The target is an ESAT-6-like protein.

Target sequence: MDSMGYNFPAQEQHFDAVATIFKAIGDVGEEFVTEVHNYASYWDGAAKEDAQQAGRQIHQQLDNTVQAANQYVRKGRSGVEDMKVQEHQTQQSFAGGLL

Starting binder sequence: HSELESPVEKPRKRLERTIIKLAKKIEKARKLANQGPPELAKGVEDLIEKKKKYGFDIDEILEHPEKADEIFIRAEEEVRERKRRQ

A model of the two together, with the target as the first chain:
């Protein structure tokens, strides 16, 4: 949404919501690994190892997704703060009148 | 079905519930990312597609939650097949 660039509280609320849901994904991802290991305990040999490895691979991909979301949130919050500074500097240029 | 009486039934059901819970969380994150910049939405979709290749198809799981553990097991068998060919 192009209008989000000038609605700082809405942008901040968006980044907070992203951080919250991806933290929840990380938490459930840890539950997933536990339940895969519990279920895989009834498998033998290579099948057991493959199930546990698949569970770990999916969990690692979820963690990568969480880290990407955290980077997006950090960059987004920093960008909002930069735009607040730029908007203030623009207002000072007009108000100052001195070139 | 006599397979439902096996000692694996409780761990299977817990895994099934956890798979469904995780798929619901990822779907909520996808919908939220679609309200943000296109780069985040594309990044989330790319990661979802990558996870599908490793046996976690959230769309199929949400459409057929009663088969959630079967979807996971089926994809794992395909991964095992590729490893044998390598």
């Amino acid at each position: 949404m192009d209008s989000m660039g000038y609605n700082f509280p809405a942008q901040e609320q968006h980044f907070d919501a992203v951080a919250t849901i991806f933290k929840a994904i990380g938490d459930v991802g840890e539950e997933f690994v536990t339940e895969v290991h519990n279920y895989a305990s009834y498998w033998d040999g290579a099948a057991k190892e493959d199930a546990q490895q698949a569970g770990r691979q999916i969990h690692q991909q979820l963690d990568n997704t969480v880290q990407a979301a955290n980077q997006y949130v950090r960059k987004g919050r920093s960008g909002v703060e930069d735009m607040k500074v730029q908007e203030h500097q623009t207002q000072q240029s007009f108000a100052g009148g001195l070139l | 079905h006599s397979e439902l009486e096996s000692p694996v039934e409780k761990p299977r059901k817990r895994l099934e519930r956890t798979i469904i819970k995780l798929a619901k969380k990822i779907e909520k994150a996808r919908k939220l990312a679609n309200q943000g910049p296109p780069e985040l939405a594309k990044g989330v979709e790319d990661l979802i597609e990558k996870k599908k290749k490793y046996g976690f198809d959230i769309d199929e799981i949400l459409e057929h939650p009663e088969k959630a553990d079967e979807i996971f097991i089926r994809a794992e068998e395909e991964v095992r097949e590729r490893k044998r060919r390598q």

All structures and outcomes described here came from computation, and none was measured in an experiment.

## Mutant 1: V8E, E76V

With V8E and E76V, the binder was predicted to bind far better than the starting design. On binder helix 4, E76 had lain against target W43 and D50; valine kept both contacts and added target A51. Removing a negative charge beside an aspartate plausibly helped. On helix 1, E8 retained target Y42 and also reached Y39, so neither change could be credited alone. Both were carried forward.

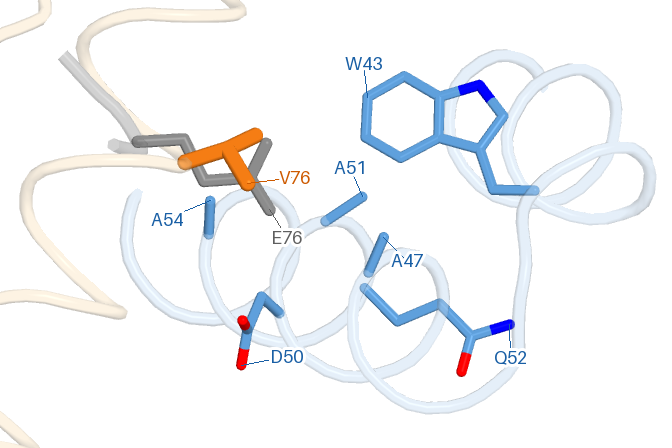
E76V beside target W43, D50 and A51, with the old side chain in gray, the new one in orange and target residues in blue. Each close-up shows one of several predicted models, with close polar atoms joined by dashes; the description keeps to bonds found in a majority of the models.

## Mutant 2: A29F, K50S, V76M

Judged against the best design so far, the modelled hold of the A29F, K50S and V76M mutant was far looser. Binder A29 had sat against target I21 and F22, whereas phenylalanine left F22 for I25 and T65, perhaps because the rigid ring could not fit the same space. Binder S50 gained a hydrogen bond to target Q61, and M76 kept valine's partners. The changes were dropped.

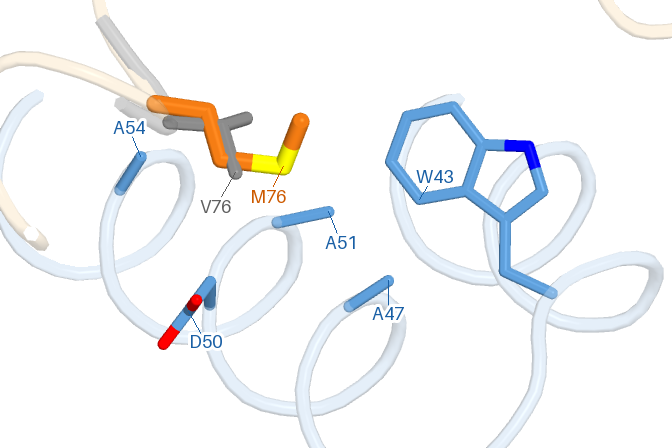
V76M with target W43, D50 and A51.

## Mutant 3: K25H, V79N

Carrying K25H and V79N, the binder was expected to be weaker than the best design so far. Binder H25 met the same nonpolar target residues as lysine: I21, A24, I25 and V28. Binder V79 had rested on target Q53 and A54, but asparagine only grazed D50, Q53 and Q57. Losing nonpolar contact on helix 4 may have been the cost, and neither change was kept.

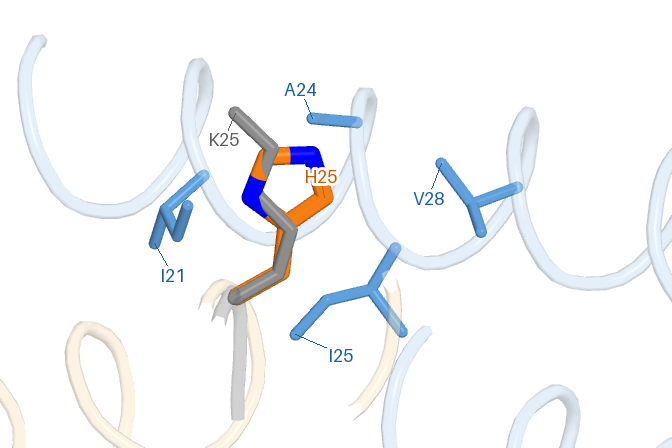
K25H among target I21, A24, I25 and V28.

## Mutant 4: K25E, I61L

K25E and I61L left the predicted interaction essentially undisturbed. Glutamate only brushed the target patch of I21, A24, I25 and V28 that binder K25 had covered, suggesting that the lysine was dispensable here. Binder position 61, on helix 3, made no lasting target contact with either side chain. The best design so far stayed as it was.

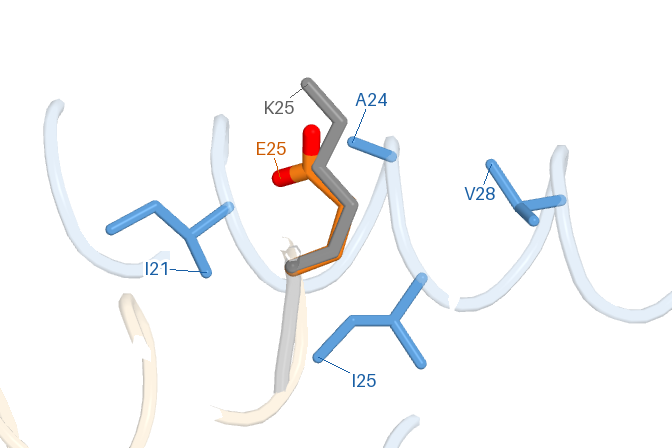
K25E facing target I21, A24, I25 and V28.

## Mutant 5: L22V, K28S, V79W

For the L22V, K28S and V79W mutant, computed binding was worse. Binder V22 still met target V28 and L62, and binder S28 still met target I21, though shorter side chains may have covered them less fully. The bulky binder W79 kept target A54 but exchanged Q53 for Q57. The contacts singled out no cause, and the mutant was set aside.

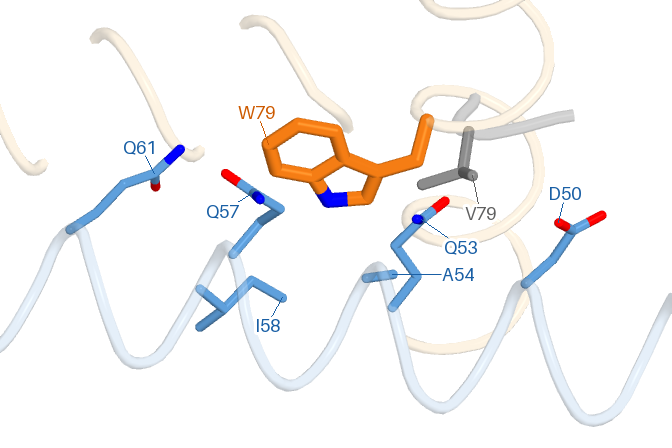
V79W near target Q53, A54 and Q57.

## Mutant 6: L47I, V76I

Against the best design so far, L47I and V76I gave a looser predicted hold. On binder helix 2, L47 had touched target Q61, L62 and T65. Isoleucine, which branches closer to the backbone, lost L62, while binder I76 kept all of valine's partners. Side chains of equal size can pack differently, which may explain the result. Neither change was retained.

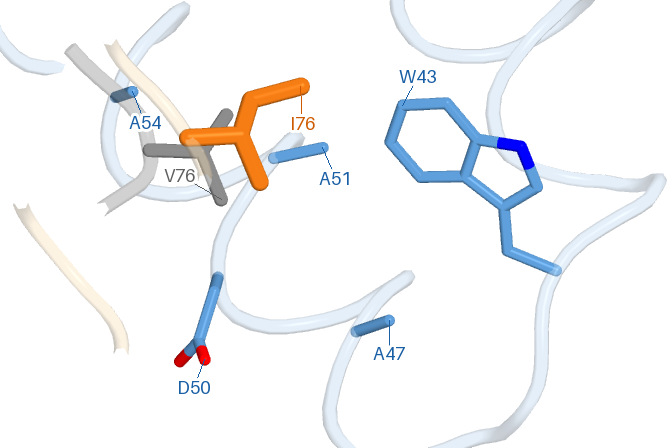
V76I beside target W43, D50 and A51.

## Mutant 7: E8Y, K21Y, F72Q

With E8Y, K21Y and F72Q, the binder was predicted to be much weaker. Binder F72 had nestled against the hydrophobic target residues F32, V36 and A51, and the polar glutamine lay against Y39 and W43 instead. Binder Y21 kept target V28 but gave up lysine's salt bridge to target E31, while binder Y8 kept glutamate's partners. Lost hydrophobic packing and lost charge pairing could both have mattered, and the changes were discarded.

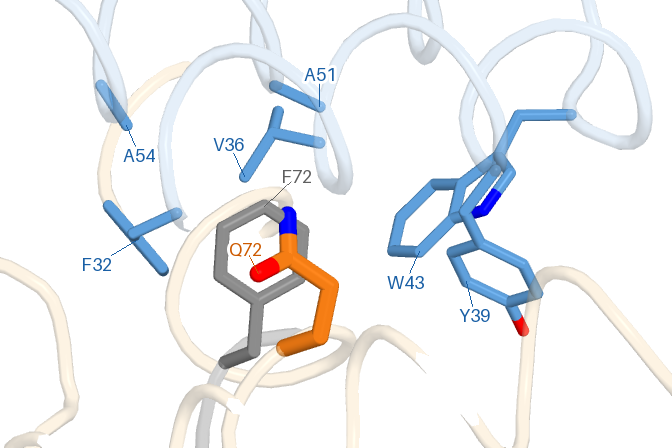
F72Q with target F32, V36, Y39, W43 and A51.

## Mutant 8: R12G, L15A, V44N

R12G, L15A and V44N severely undermined the modelled interaction. Binder L15 had spanned target F32, E35, V36 and Y39, whereas alanine scarcely reached E35. Binder G12 retained little of arginine's contact with target Y39, and glycine also tends to destabilize helices. Binder P7 and E8 lost their contacts too, suggesting that the start of helix 1 had loosened. Binder position 44 only skimmed target F22 before and after. Nothing was carried forward.

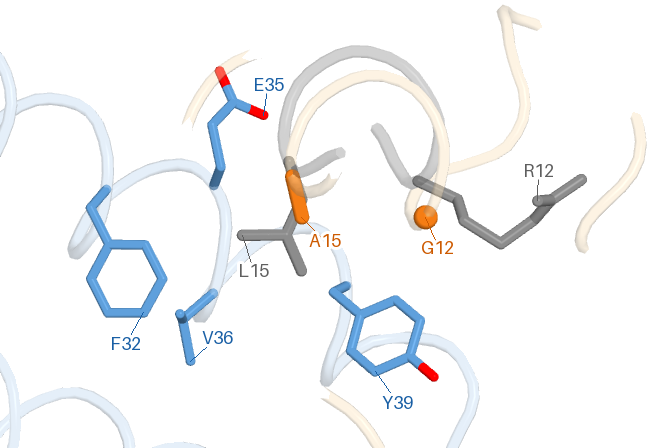
L15A and R12G opposite target F32, E35, V36 and Y39.

## Mutant 9: E8W, R14Y, F72L

For the E8W, R14Y and F72L mutant, predicted binding was far worse. Like glutamine before it, binder L72 left target F32, V36 and A51 for Y39 and W43, hinting that this site needed the ring's shape as well as hydrophobicity. However, R14Y also removed a salt bridge to target E35, and binder W8 lost target Y39, so the cause remained uncertain. The changes were not kept.

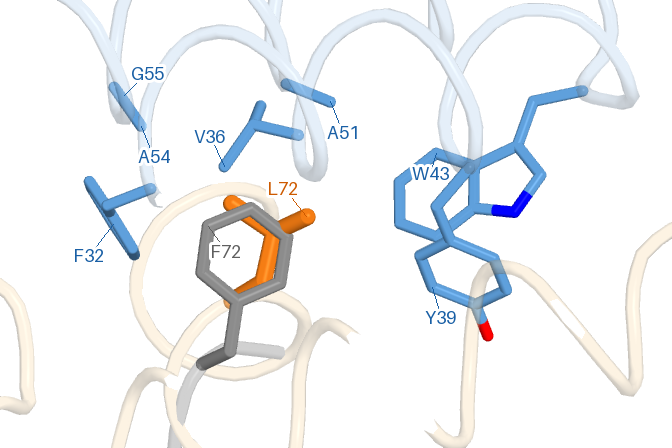
F72L among target F32, V36, Y39, W43 and A51.

## Mutant 10: R12G, K28E, L32E

Compared with the best design so far, the computed hold with R12G, K28E and L32E was looser. Binder G12 again made only faint contact with target Y39, and binder P7 and E8 again came away. Binder E28 kept little of lysine's contact with target I21. Binder E32 gained a hydrogen bond to target H14, but placed a charge against nonpolar A17, V18 and I21, where shedding water was probably costly. The mutant was dropped.

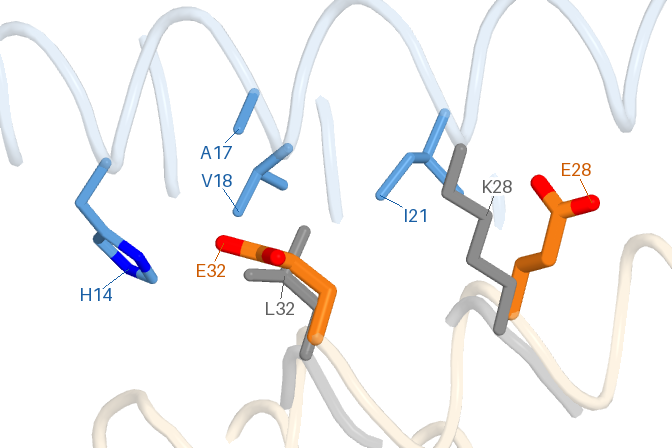
L32E and K28E near target H14, A17, V18 and I21.

## Mutant 11: T18K, V76I

Carrying T18K and V76I, the binder was expected to be weaker. Binder T18 had donated a hydrogen bond to target E31. Lysine formed a salt bridge there, but binder K21 lost its own, so one charge pair apparently just replaced another. Binder I76 kept valine's partners, while nearby F72 lost target A51. Neither change was adopted.

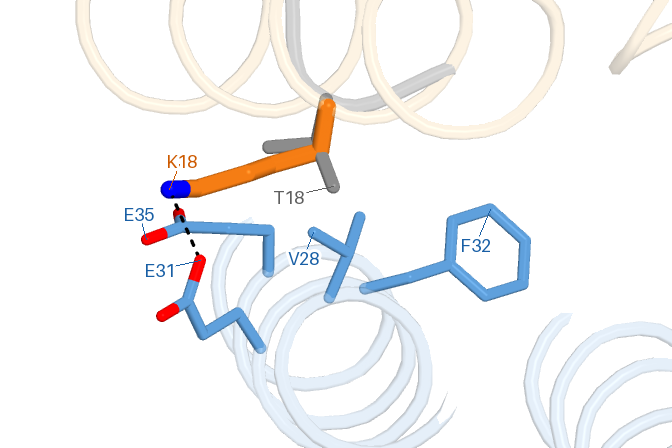
T18K beside target E31, F32 and E35.

## Mutant 12: E8Y, K21V, V76Y

With E8Y, K21V and V76Y, the predicted interaction was greatly undermined. Binder V21 stayed on target V28 but could not form the salt bridge to target E31. Binder Y8 lost target Y39 and gained a hydrogen bond to the backbone of Y42, while binder Y76 kept valine's partners. The missing salt bridge may have contributed, though the contacts did not clearly explain so large a drop. The changes were discarded.

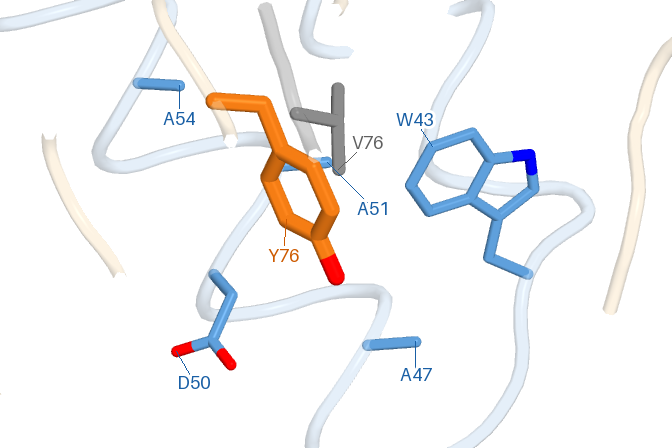
V76Y with target W43, D50 and A51.

## Mutant 13: E8D, R12F, A29R

For the E8D, R12F and A29R mutant, computed binding was far worse. The binder could not be placed reliably on the target, so its new contacts were unknown. Previously, binder E8 and R12 had both met target Y39, and binder A29 had faced target I21 and F22. A long, charged arginine might suit that hydrophobic spot poorly, but this remained conjecture. Nothing was retained.

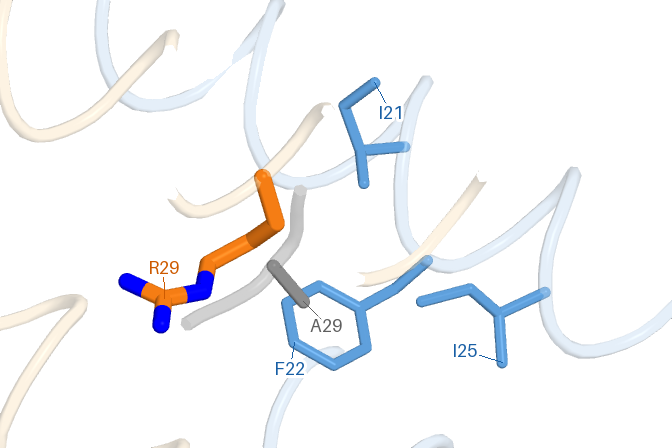
A29R with target I21, F22 and I25.

## Mutant 14: E8A, L40F, V76H

Judged against the best design so far, the modelled hold with E8A, L40F and V76H was neither clearly firmer nor looser. Binder F40 added target F22 and A69 to leucine's contacts with V18 and Y72. Binder H76 kept target W43 and A51 but lost D50, and binder A8 still met target Y39 and Y42. Gains and losses may have cancelled, or each change may have mattered little. None was carried forward.

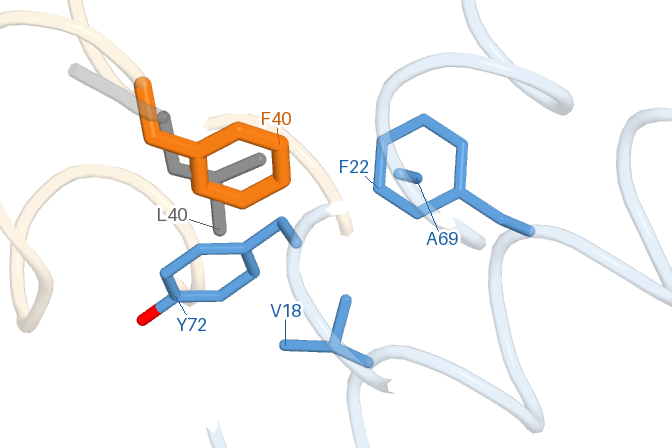
L40F among target V18, F22, A69 and Y72.

## Mutant 15: P11A, P37A, Y54L

Carrying P11A, P37A and Y54L, the binder was predicted to be stronger than the best design so far. Binder A11 kept target Y39 but lost N38 and Y42, and binder A37, in a loop, stayed on target Y72. Binder L54 added target I58 to tyrosine's light contacts with Q57 and Q61, while binder F56 gained target F32. These shifts did not readily explain the improvement; removing a proline from helix 1 may have steadied it. All three changes were carried forward.

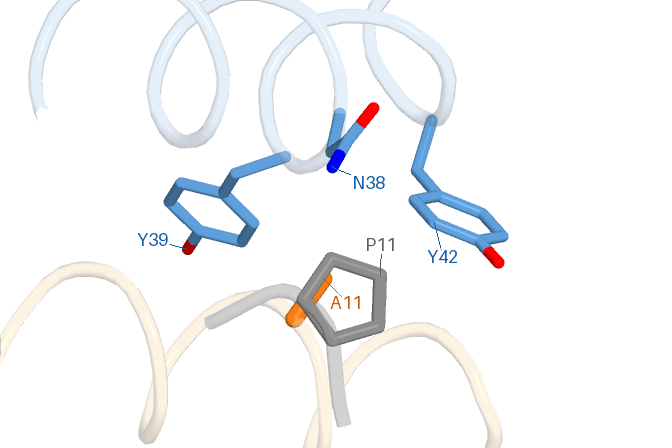
P11A opposite target N38, Y39 and Y42.

## Mutant 16: T18L, K25E, F56I

T18L, K25E and F56I undermined the computed interaction relative to the new best design so far. Binder L18 could not make threonine's hydrogen bond to target E31, and binder K21 lost its salt bridge there. Binder I56 kept target I58 but lost F32, and binder E25 left target I21 and V28. Since K25E had been tolerated earlier, the other changes seemed likelier causes. The mutant was set aside.

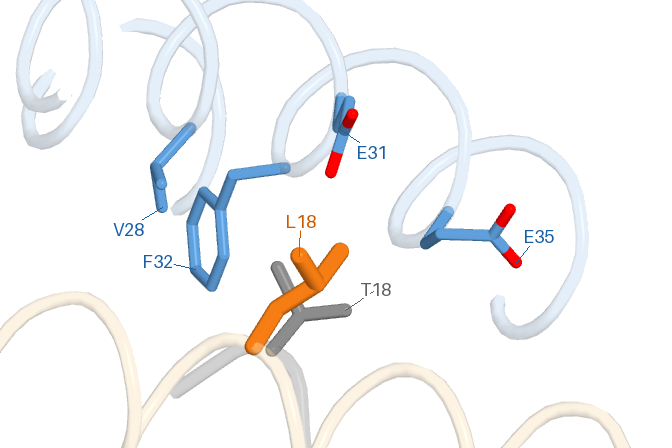
T18L near target E31, F32 and E35.

## Mutant 17: A29L, L47Y

The A29L and L47Y mutant was predicted to bind about as well as the best design so far. Binder L29 kept target I21 and exchanged F22 for I25 and A69. Binder Y47 lost target T65, kept Q61 and L62, and formed a hydrogen bond to the backbone of I58. Both positions thus appeared to accept some extra bulk, at least in combination. Neither change was adopted.

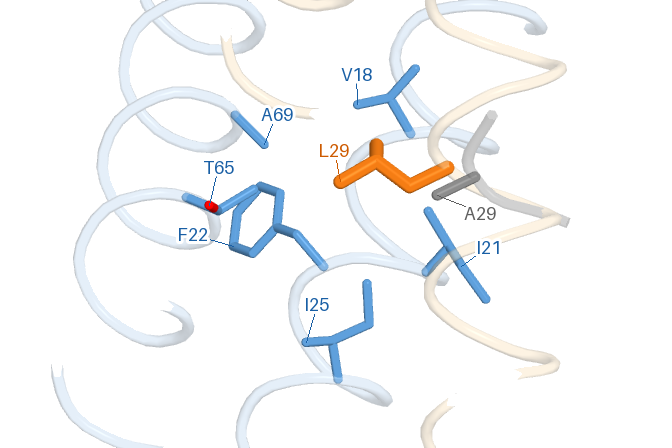
A29L among target I21, F22, I25 and A69.

## Mutant 18: L40F, L54F

Beside the best design so far, the modelled hold with L40F and L54F was about equally firm. Binder F40 added target V18 to leucine's partners, and binder F54 settled against target A54, Q57 and I58, where leucine had made only light contact. Meanwhile, binder V44 lost target F22 and binder K51 stopped packing against target I58. The rings may simply have taken over surface from their neighbours, and they were not kept.

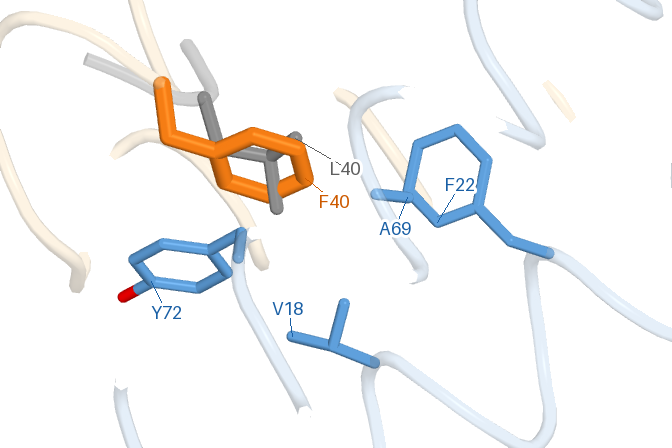
L40F beside target V18, F22, A69 and Y72.

## Mutant 19: T18N, L32F, V76N

With T18N, L32F and V76N, the binder was expected to be weaker. Binder N18 formed hydrogen bonds to the backbone of target V28 and F32 in place of threonine's bond to E31. Binder N76 kept only target A51, losing W43 and D50. The phenylalanine at binder position 32 added target H14 and I21, but any benefit was apparently outweighed. The changes were dropped.

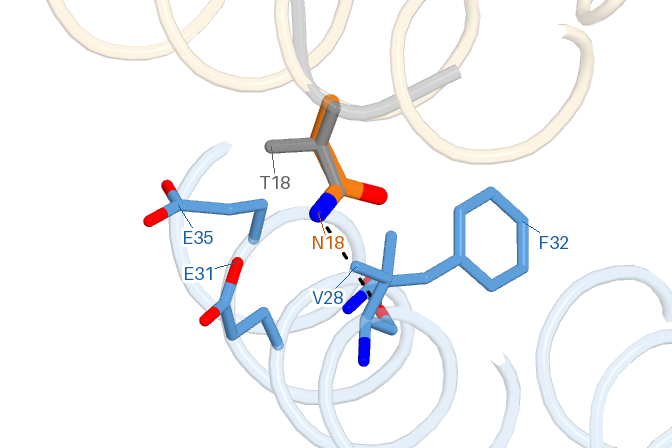
T18N with target V28, E31 and F32.

## The final design and what the target favored

The best design overall was mutant 15, predicted to bind far better than the start. It carried V8E, P11A, P37A, Y54L and E76V, and its interface was modelled with confidence.

Final binder sequence: HSELESPEEKARKRLERTIIKLAKKIEKARKLANQGAPELAKGVEDLIEKKKKLGFDIDEILEHPEKADEIFIRAVEEVRERKRRQ

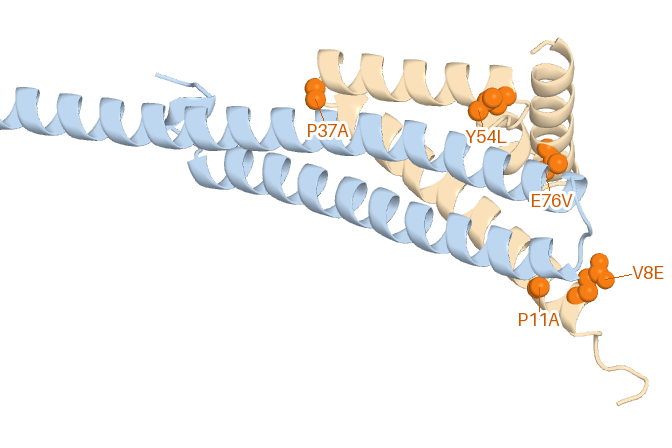
The whole final complex, with the target in pale blue, the binder in pale orange and side chains that differ from the start as orange spheres.

Because changes always came in groups, preferences at single positions remained inferences. The predictions favored a hydrophobic centre, with binder L15 and the aromatic F72 on target F32 and V36, binder F56 on target F32 and I58, and binder L22 and L47 on target L62. Alongside it, they favored partners for the target's acids: binder R14 for target E35, and binder T18 and K21 for target E31. Compact valines suited binder positions 76 and 79, near target W43 and A54, and helix 1 fared best with A11 and R12 against target Y39.

The predictions argued against shrinking binder L15, replacing F72, breaking the salt bridges or putting glycine at position 12. Designs also fared worse with phenylalanine or arginine at binder position 29, glutamate at 32, or glutamate or asparagine at 76, where only a histidine-bearing mutant matched valine. Larger rings at binder positions 40 and 47 were tolerated, but their new contacts brought no predicted gain.